Interviewer: The target is a CS domain-containing protein from Mesangiospermae.

Target sequence: MSEKLAPEKRHSFFHGSQKVFEWDQTLEEVNVYITLPPNVPTKLFYCKIQSKHVEVGIKGNPPYLNHDLSCPVKTDSSFWTLEDDTMHITLQKREKGYTWSSPIVGEGQLDPYSTDLEQKRLMLQRFQEEASNCSFFQLS

Starting binder: RPRIVIQAGDDNQVYDVSDPSKRRQYRRLGERFERRAAEYAARGRPNSPLRRRLLRLAALLYEAAQ

Folding the sequences together gives this model.
Amino acid sequence: MSEKLAPEKRHSFFHGSQKVFEWDQTLEEVNVYITLPPNVPTKLFYCKIQSKHVEVGIKGNPPYLNHDLSCPVKTDSSFWTLEDDTMHITLQKREKGYTWSSPIVGEGQLDPYSTDLEQKRLMLQRFQEEASNCSFFQLS
Amino acid sequence: RPRIVIQAGDDNQVYDVSDPSKRRQYRRLGERFERRAAEYAARGRPNSPLRRRLLRLAALLYEAAQ
């Protein structure tokens, strides 16, 4: 029997009523998605990724995000792209297998029940990826 | 042309793939992304979402390098 991988669930981070970013994760990485203004020259956007800190903004302005990360990341494997006015930051977890309740320290943490569900979803996704790597399940 | 800006790893190079004068640099980054994607396949994770993203970005970089 062959089944498709479960889609990743995106979470929204709000400051007040304003959505600031969306994010999702796997057992190995965290993804952060930020919608940026489309009329700003691309070269003015920046993202600085450090092991426990991330900063995002437009050069010459106060940062849009300037926060400590919930857990350490591998900077040599982390990167960001800007495509179609969306900045997509990929943070490589240093401690693989640990489920983050938020990308950043502070508000926006998933509650313990939601974090447990997230962990179960990630484990199922990993099991499904590993099962589909066995061609027996895909050749049926 | 899509606006694609990529900053990857320790080299801190920012690639705006709309600049045709940087063709060789785009090819080199695409090769780095392909190598990283191959590592996921070698570790038994060919269907990883990140592997798919790396391969897509590599293809865009190669197209920009032509």
């Amino acid at each position: 029997m062959s089944e498709k991988l479960a889609p990743e669930k995106r979470h929204s981070f709000f400051h007040g009523s304003q959505k600031v970013f969306e994010w999702d994760q796997t057992l190995e990485e965290v993804n952060v998605y930020i919608t940026l203004p489309p009329n700003v020259p691309t070269k003015l956007f920046y993202c600085k990724i450090q092991s426990k800190h991330v900063e995002v903004g437009i050069k010459g302005n106060p940062p849009y995000l300037n926060h400590d990360l919930s857990c350490p990341v591998k900077t040599d494997s982390s990167f960001w792209t800007l495509e179609d006015d969306t900045m997509h930051i990929t943070l490589q977890k240093r401690e693989k297998g640990y489920t983050w309740s938020s990308p950043i320290v502070g508000e926006g943490q998933l509650d313990p029940y939601s974090t447990d569900l997230e962990q179960k979803r990630l484990m199922l996704q990993r099991f499904q990826e590993e099962a589909s790597n066995c061609s027996f399940f895909q050749l049926s | 042309r899509p606006r694609i800006v990529i900053q990857a790893g320790d080299d801190n190079q920012v690639y705006d793939v709309s600049d045709p004068s940087k063709r060789r640099q785009y090819r080199r980054l695409g090769e780095r992304f392909e190598r990283r994607a191959a590592e996921y396949a070698a570790r038994g994770r060919p269907n990883s979402p990140l592997r798919r993203r790396l391969l897509r970005l590599a293809a865009l970089l190669y197209e920009a390098a032509q």

Designer: All structures and binding outcomes here are predictions, with no affinity measurements behind them.

Interviewer: What happens with Q7I, R36E, L50M and R53S together?

Designer: The variant ranks far worse. In the binder's first strand, position 7 loses its hydrogen bonds to target W80. On the helices, E36 lets go of target S77 and Q92, while M50 and S53 move toward target S77 as the pose shifts. No single mutation can be blamed.

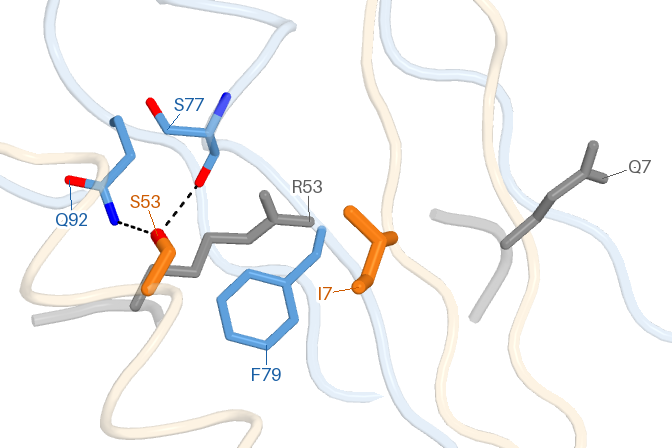
R53S and Q7I near target S77, F79 and Q92, with old side chains gray, new ones orange and target residues blue. Here and below, any dashes link polar atoms that lie close in one sampled model; only those that persist from model to model count as bonds in the text.

Interviewer: And R53S alone?

Designer: It also ranks far lower, and no reliable pose emerges. From the binder's second helix, arginine lies against target F79 and H88 and hydrogen-bonds to T81, H88 and T90. Serine is presumably too short to span them.

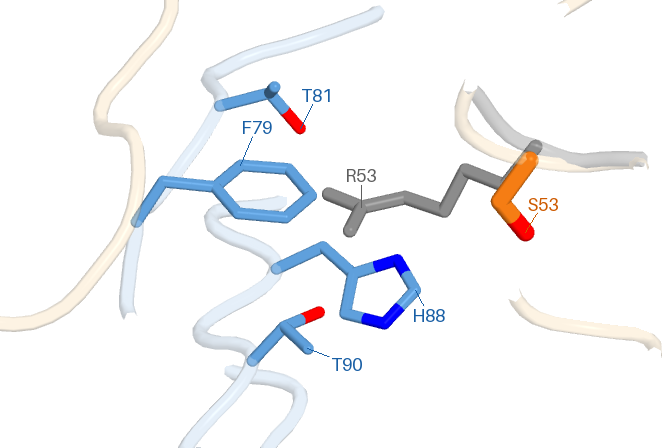
R53S overlaid on the earlier pose, with target F79, T81, H88 and T90.

Interviewer: What does G44Y do in the binder's loop between the helices?

Designer: It is predicted to bind worse. Glycine only grazes target N133, whereas tyrosine rests against target K96. That new contact doesn't explain the decline, though the loop may need glycine's flexibility.

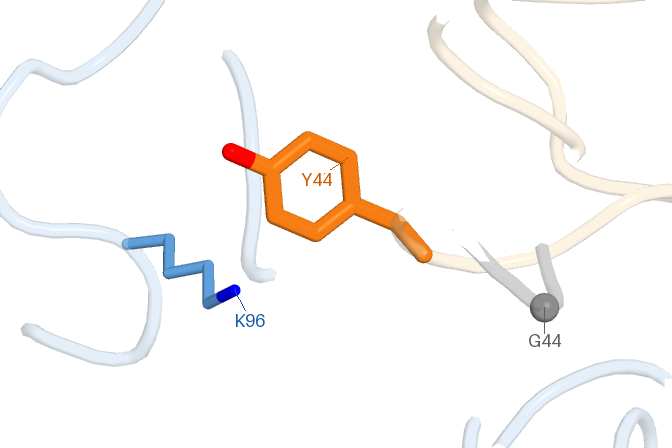
G44Y with target K96.

Interviewer: How about combining I6L, R36Y, R52K and R53A?

Designer: The combination underperforms badly in silico, and its placement is uncertain. Binder R52 has no stable contact to lose, but I6 touches target T81, and R36 and R53 supply hydrogen bonds. Removing R53 could be enough, although this trial doesn't isolate it.

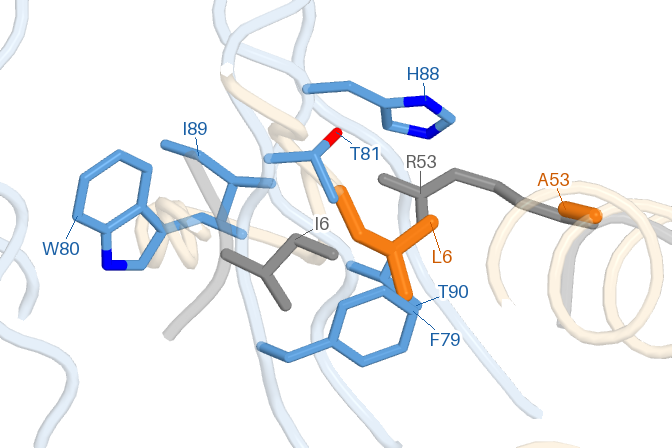
R53A and I6L overlaid on the earlier pose, near target F79, W80, T81 and H88.

Interviewer: What about A8G, in the binder's first strand?

Designer: It is predicted to be neutral and isn't kept. Both residues merely brush target S78 and F79, so the methyl group seems to add little. Binder R56 loses its salt bridge to target E83 without evident cost.

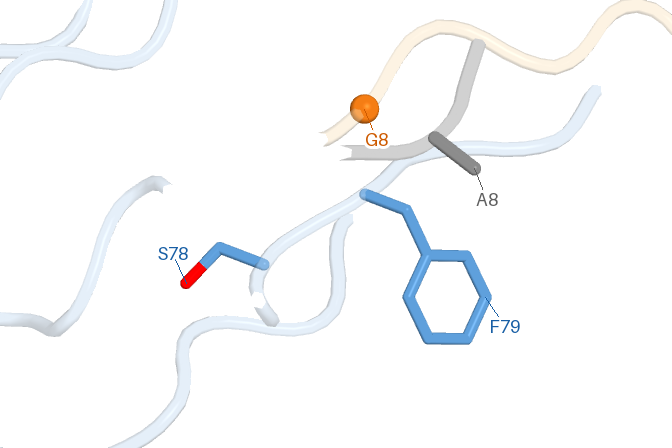
A8G with target S78 and F79.

Interviewer: And L57Q, in the second helix?

Designer: That ranks worse. Leucine covers target F79 and T81, but glutamine keeps only T81. A polar amide is probably a poorer partner for the aromatic ring.

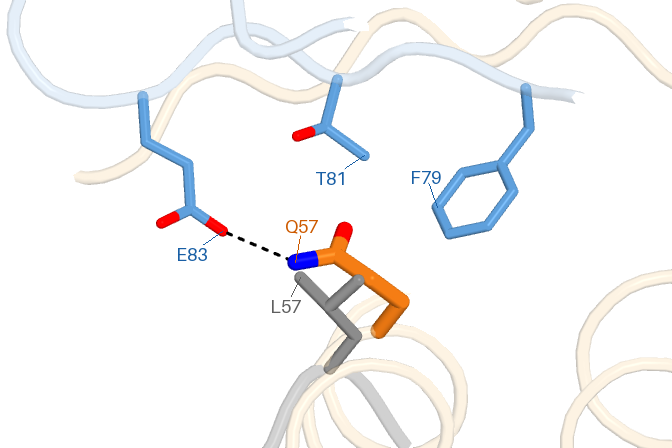
L57Q with target F79, T81 and E83.

Interviewer: How does S48Q fare in the interhelical loop?

Designer: It ranks better and becomes the best design so far. Serine hardly reaches target E129, while glutamine lies against it and hydrogen-bonds to target E29. Binder N47 and P49 also settle against E129, including a backbone hydrogen bond from N47, so the benefit may come from seating the whole loop.

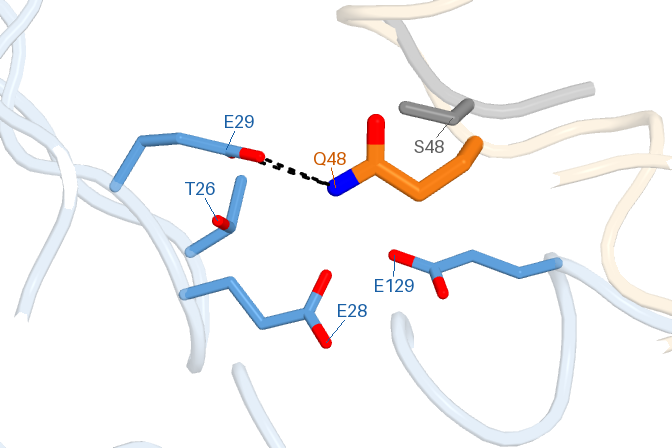
S48Q with target T26, E28, E29 and E129.

Interviewer: What follows from Y40Q, in the first helix?

Designer: The mutation is predicted to be strongly deleterious. Tyrosine hydrogen-bonds to target E29, whereas the shorter glutamine just skims E28. Binder R45 and N47 also lose their hold on target E129, suggesting that the tyrosine helps position the loop.

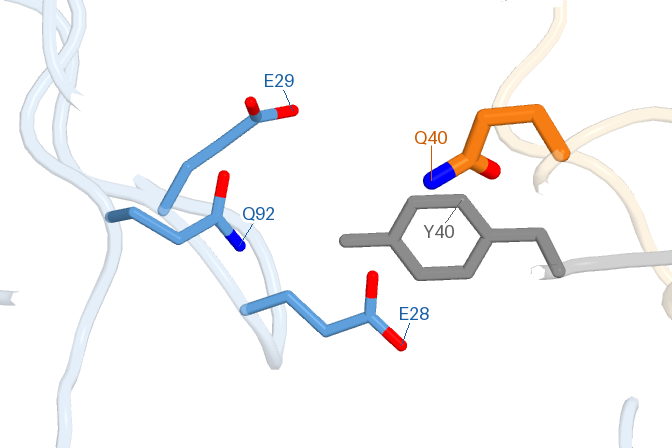
Y40Q with target E28, E29 and Q92.

Interviewer: And Q48R?

Designer: It ranks far lower. Despite the acidic neighbors, arginine finds no lasting partner. Glutamine's contacts with target E29 and E129 disappear, as does binder N47's backbone bond to E129. Opposite charge apparently cannot replace a good fit.

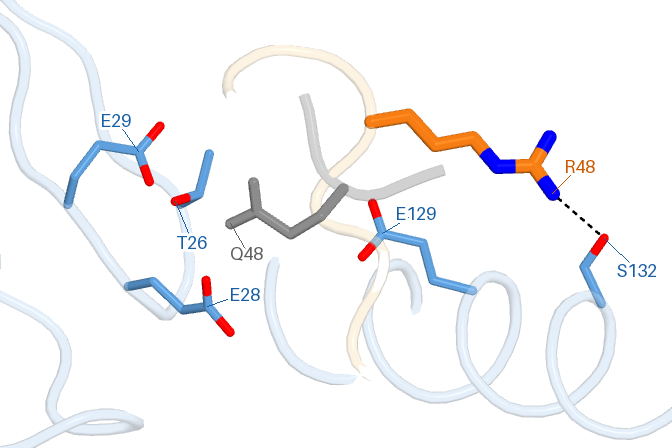
Q48R with target T26, E28, E29, E129 and S132.

Interviewer: What does L54K do in the second helix?

Designer: Predicted binding is much worse. Lysine gains a salt bridge to target E29 but gives up leucine's contact with target F79, and binder Q48 loses its own bond to E29. Nonpolar cover for the ring seems worth more than the charge pair.

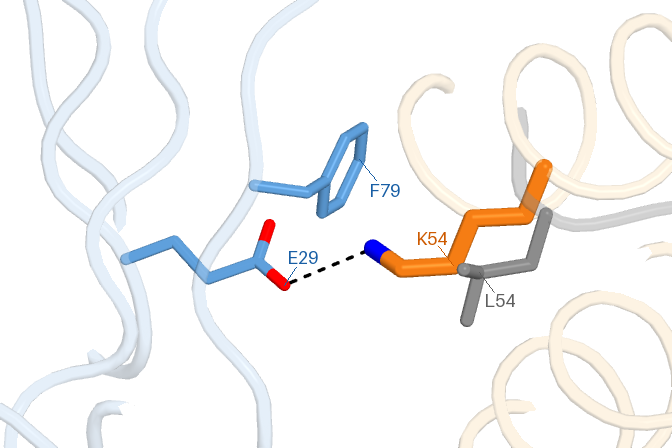
L54K with target E29 and F79.

Interviewer: What about R3Y, D10N, G44R and L57H together?

Designer: They rank far worse, with no dependable pose. The replaced residues include binder R3, which bonds to target T42, and D10, which sits against target T75 and D76. Positions 44 and 57 have each suffered from other substitutions, but the cause here is unresolved.

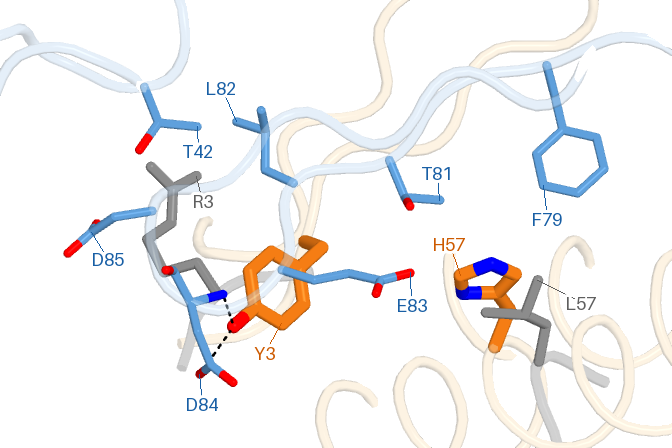
R3Y and L57H near target T42, F79, T81, L82 and E83.

Interviewer: And R3K, D10H, Y40Q and N47H?

Designer: This set underperforms heavily in silico. Hydrogen bonds vanish between binder position 3 and target T42, position 40 and target E29, and position 47 and target E129, while H10 makes no steady contact. Y40Q is very costly alone, so the others are hard to judge.

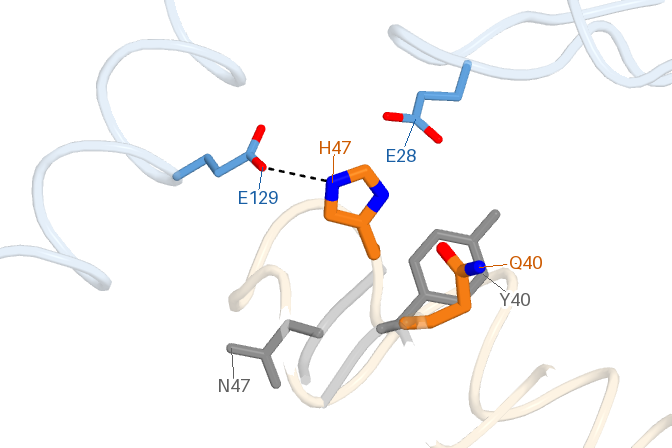
N47H and Y40Q with target E28 and E129.

Interviewer: How do D10Y, L50Y, R53Q and R56N fare?

Designer: Together they rank far lower, and the binder cannot be placed with confidence. Binder L50's fit against target E29 and F79 and R56's salt bridge to target E83 are at stake, along with D10's contacts. Losing R53's hydrogen bonds is again a plausible, unisolated cause.

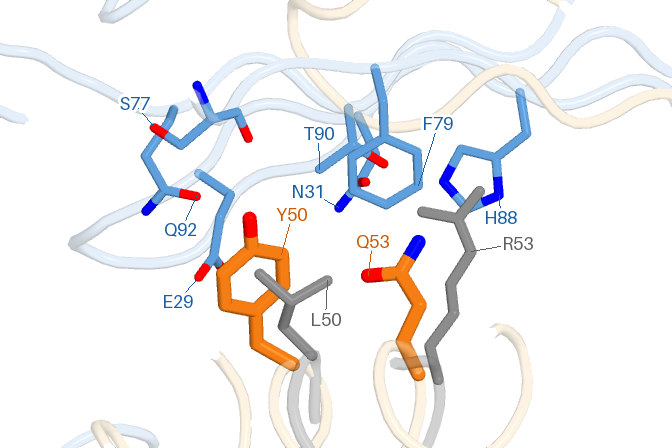
R53Q and L50Y overlaid on the earlier pose, near target E29, F79, H88 and T90.

Interviewer: What happens with A8M?

Designer: It is predicted to be beneficial and is carried forward. Methionine nestles against target S77 and F79, and binder G9 and D10 gain backbone hydrogen bonds to target T75. The long, flexible side chain probably fills space that both alanine and glycine leave empty.

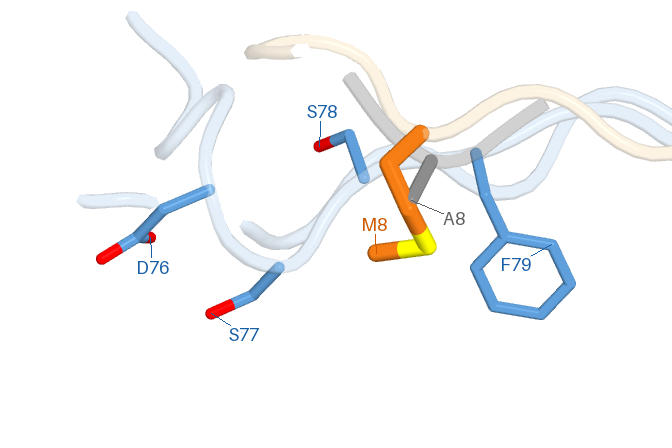
A8M with target D76, S77, S78 and F79.

Interviewer: And P46L, in the interhelical loop?

Designer: It ranks much worse. Proline only lightly touches target E129, and leucine has no stable contact, so direct interactions explain little. The pose shifts and binder D10 loses its bond to target T75, suggesting that proline's rigidity holds the loop in shape.

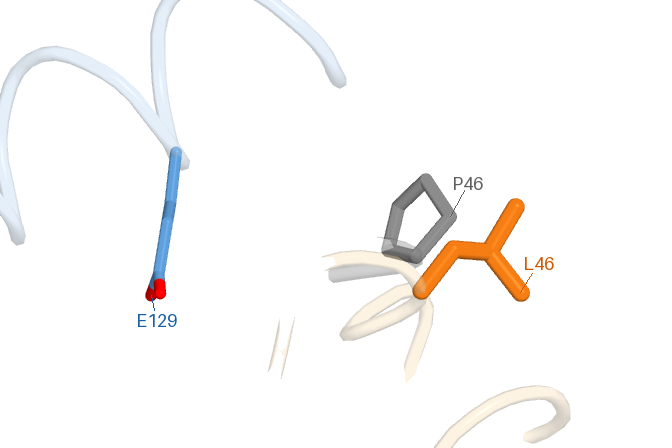
P46L with target E129.

Interviewer: What do V5I, G9A, R23K and Q48A do together?

Designer: They outperform the best design so far in silico, and all are kept. Binder I5 adds side-chain contact with target L82 to those with T42 and W80. A9 fits against target I49, T75 and S78, while K23, like the arginine before it, stays off the interface. A48 trades glutamine's contacts for a backbone bond to target E129, and binder N47 switches to target S132. Snugger nonpolar packing may help, but no mutation earns individual credit.

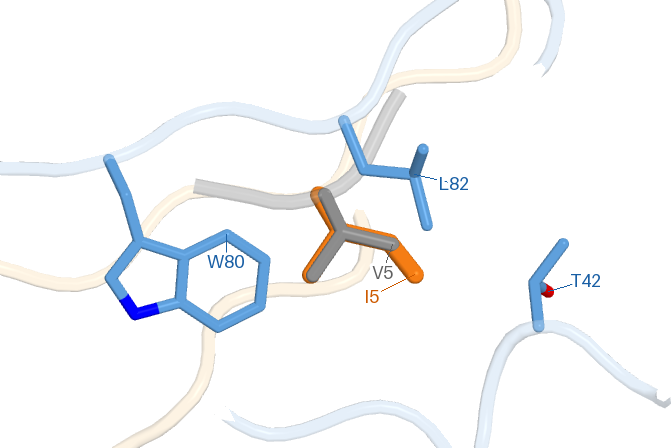
V5I with target T42, W80 and L82.

Interviewer: What about I6N, in the first strand?

Designer: It is predicted to bind far worse. Isoleucine sits against target T81, whereas asparagine makes only glancing contact with F79, W80 and T81. Binder D10 also detaches from target T75. Asparagine is polar and less suited to strands, so it may loosen the pairing.

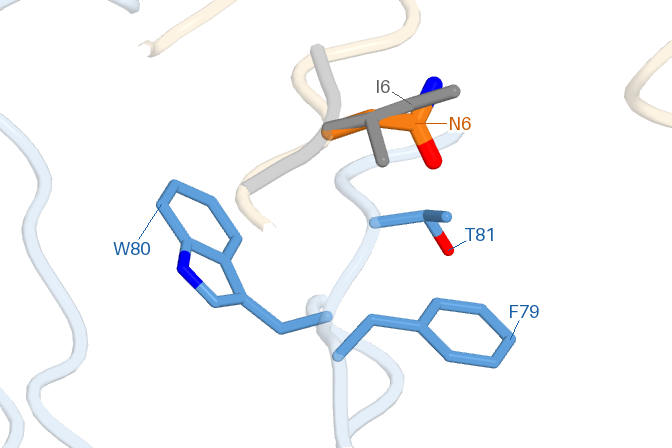
I6N with target F79, W80 and T81.

Interviewer: And I4V, just before that strand?

Designer: The ranking is essentially unchanged, so isoleucine stays. Valine keeps the contact with target E83 and loses the one with T81, which appears dispensable at this position.

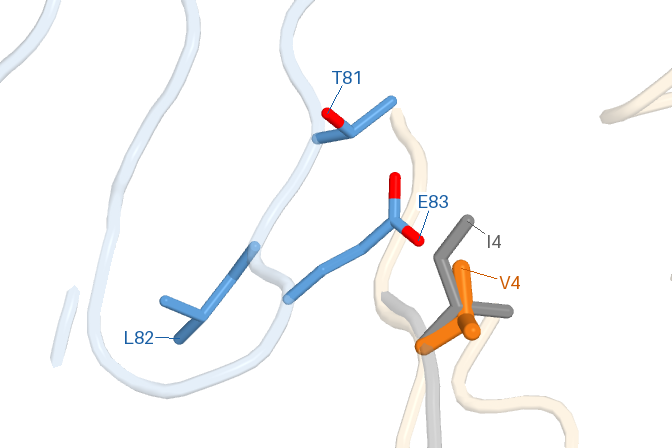
I4V with target T81, L82 and E83.

Interviewer: Which design is best overall?

Designer: The one carrying V5I, A8M, G9A, R23K and S48A, the last by way of glutamine. It ranks far better than the start, with a confidently predicted interface.

Final binder: RPRIIIQMADDNQVYDVSDPSKKRQYRRLGERFERRAAEYAARGRPNAPLRRRLLRLAALLYEAAQ

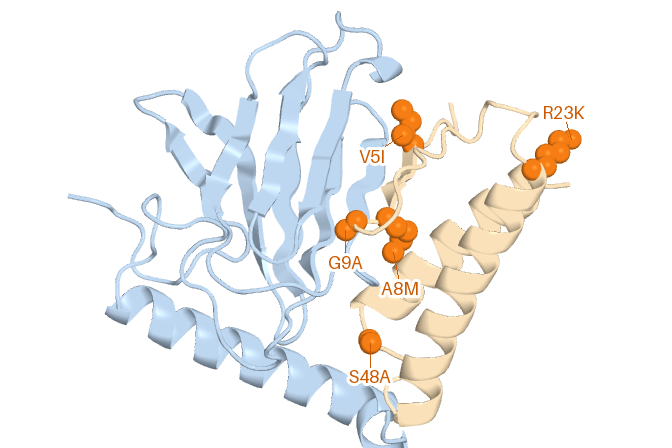
The final complex, with the target pale blue, the binder pale orange and side chains that differ from the start as orange spheres.

Interviewer: What does this target want from a binder?

Designer: The predictions favor a strand whose backbone pairs with target S78, W80 and L82, through binder positions 9, 7 and 5. That strand does best with branched nonpolar side chains at 5 and 6 and methionine at 8. Target F79 favors nonpolar cover from binder M8, L54 and L57, with the long arginine at 53 bonding to target T81, H88 and T90.

Near target E28, E29 and E129, the predictions favor binder Y40 and a loop that retains G44 and P46, with glutamine or, in the final combination, alanine at 48. They argue against shortening R53, putting polar residues at 6, 54 or 57, and adding positive charge at 48 or 54 simply because target acids lie nearby.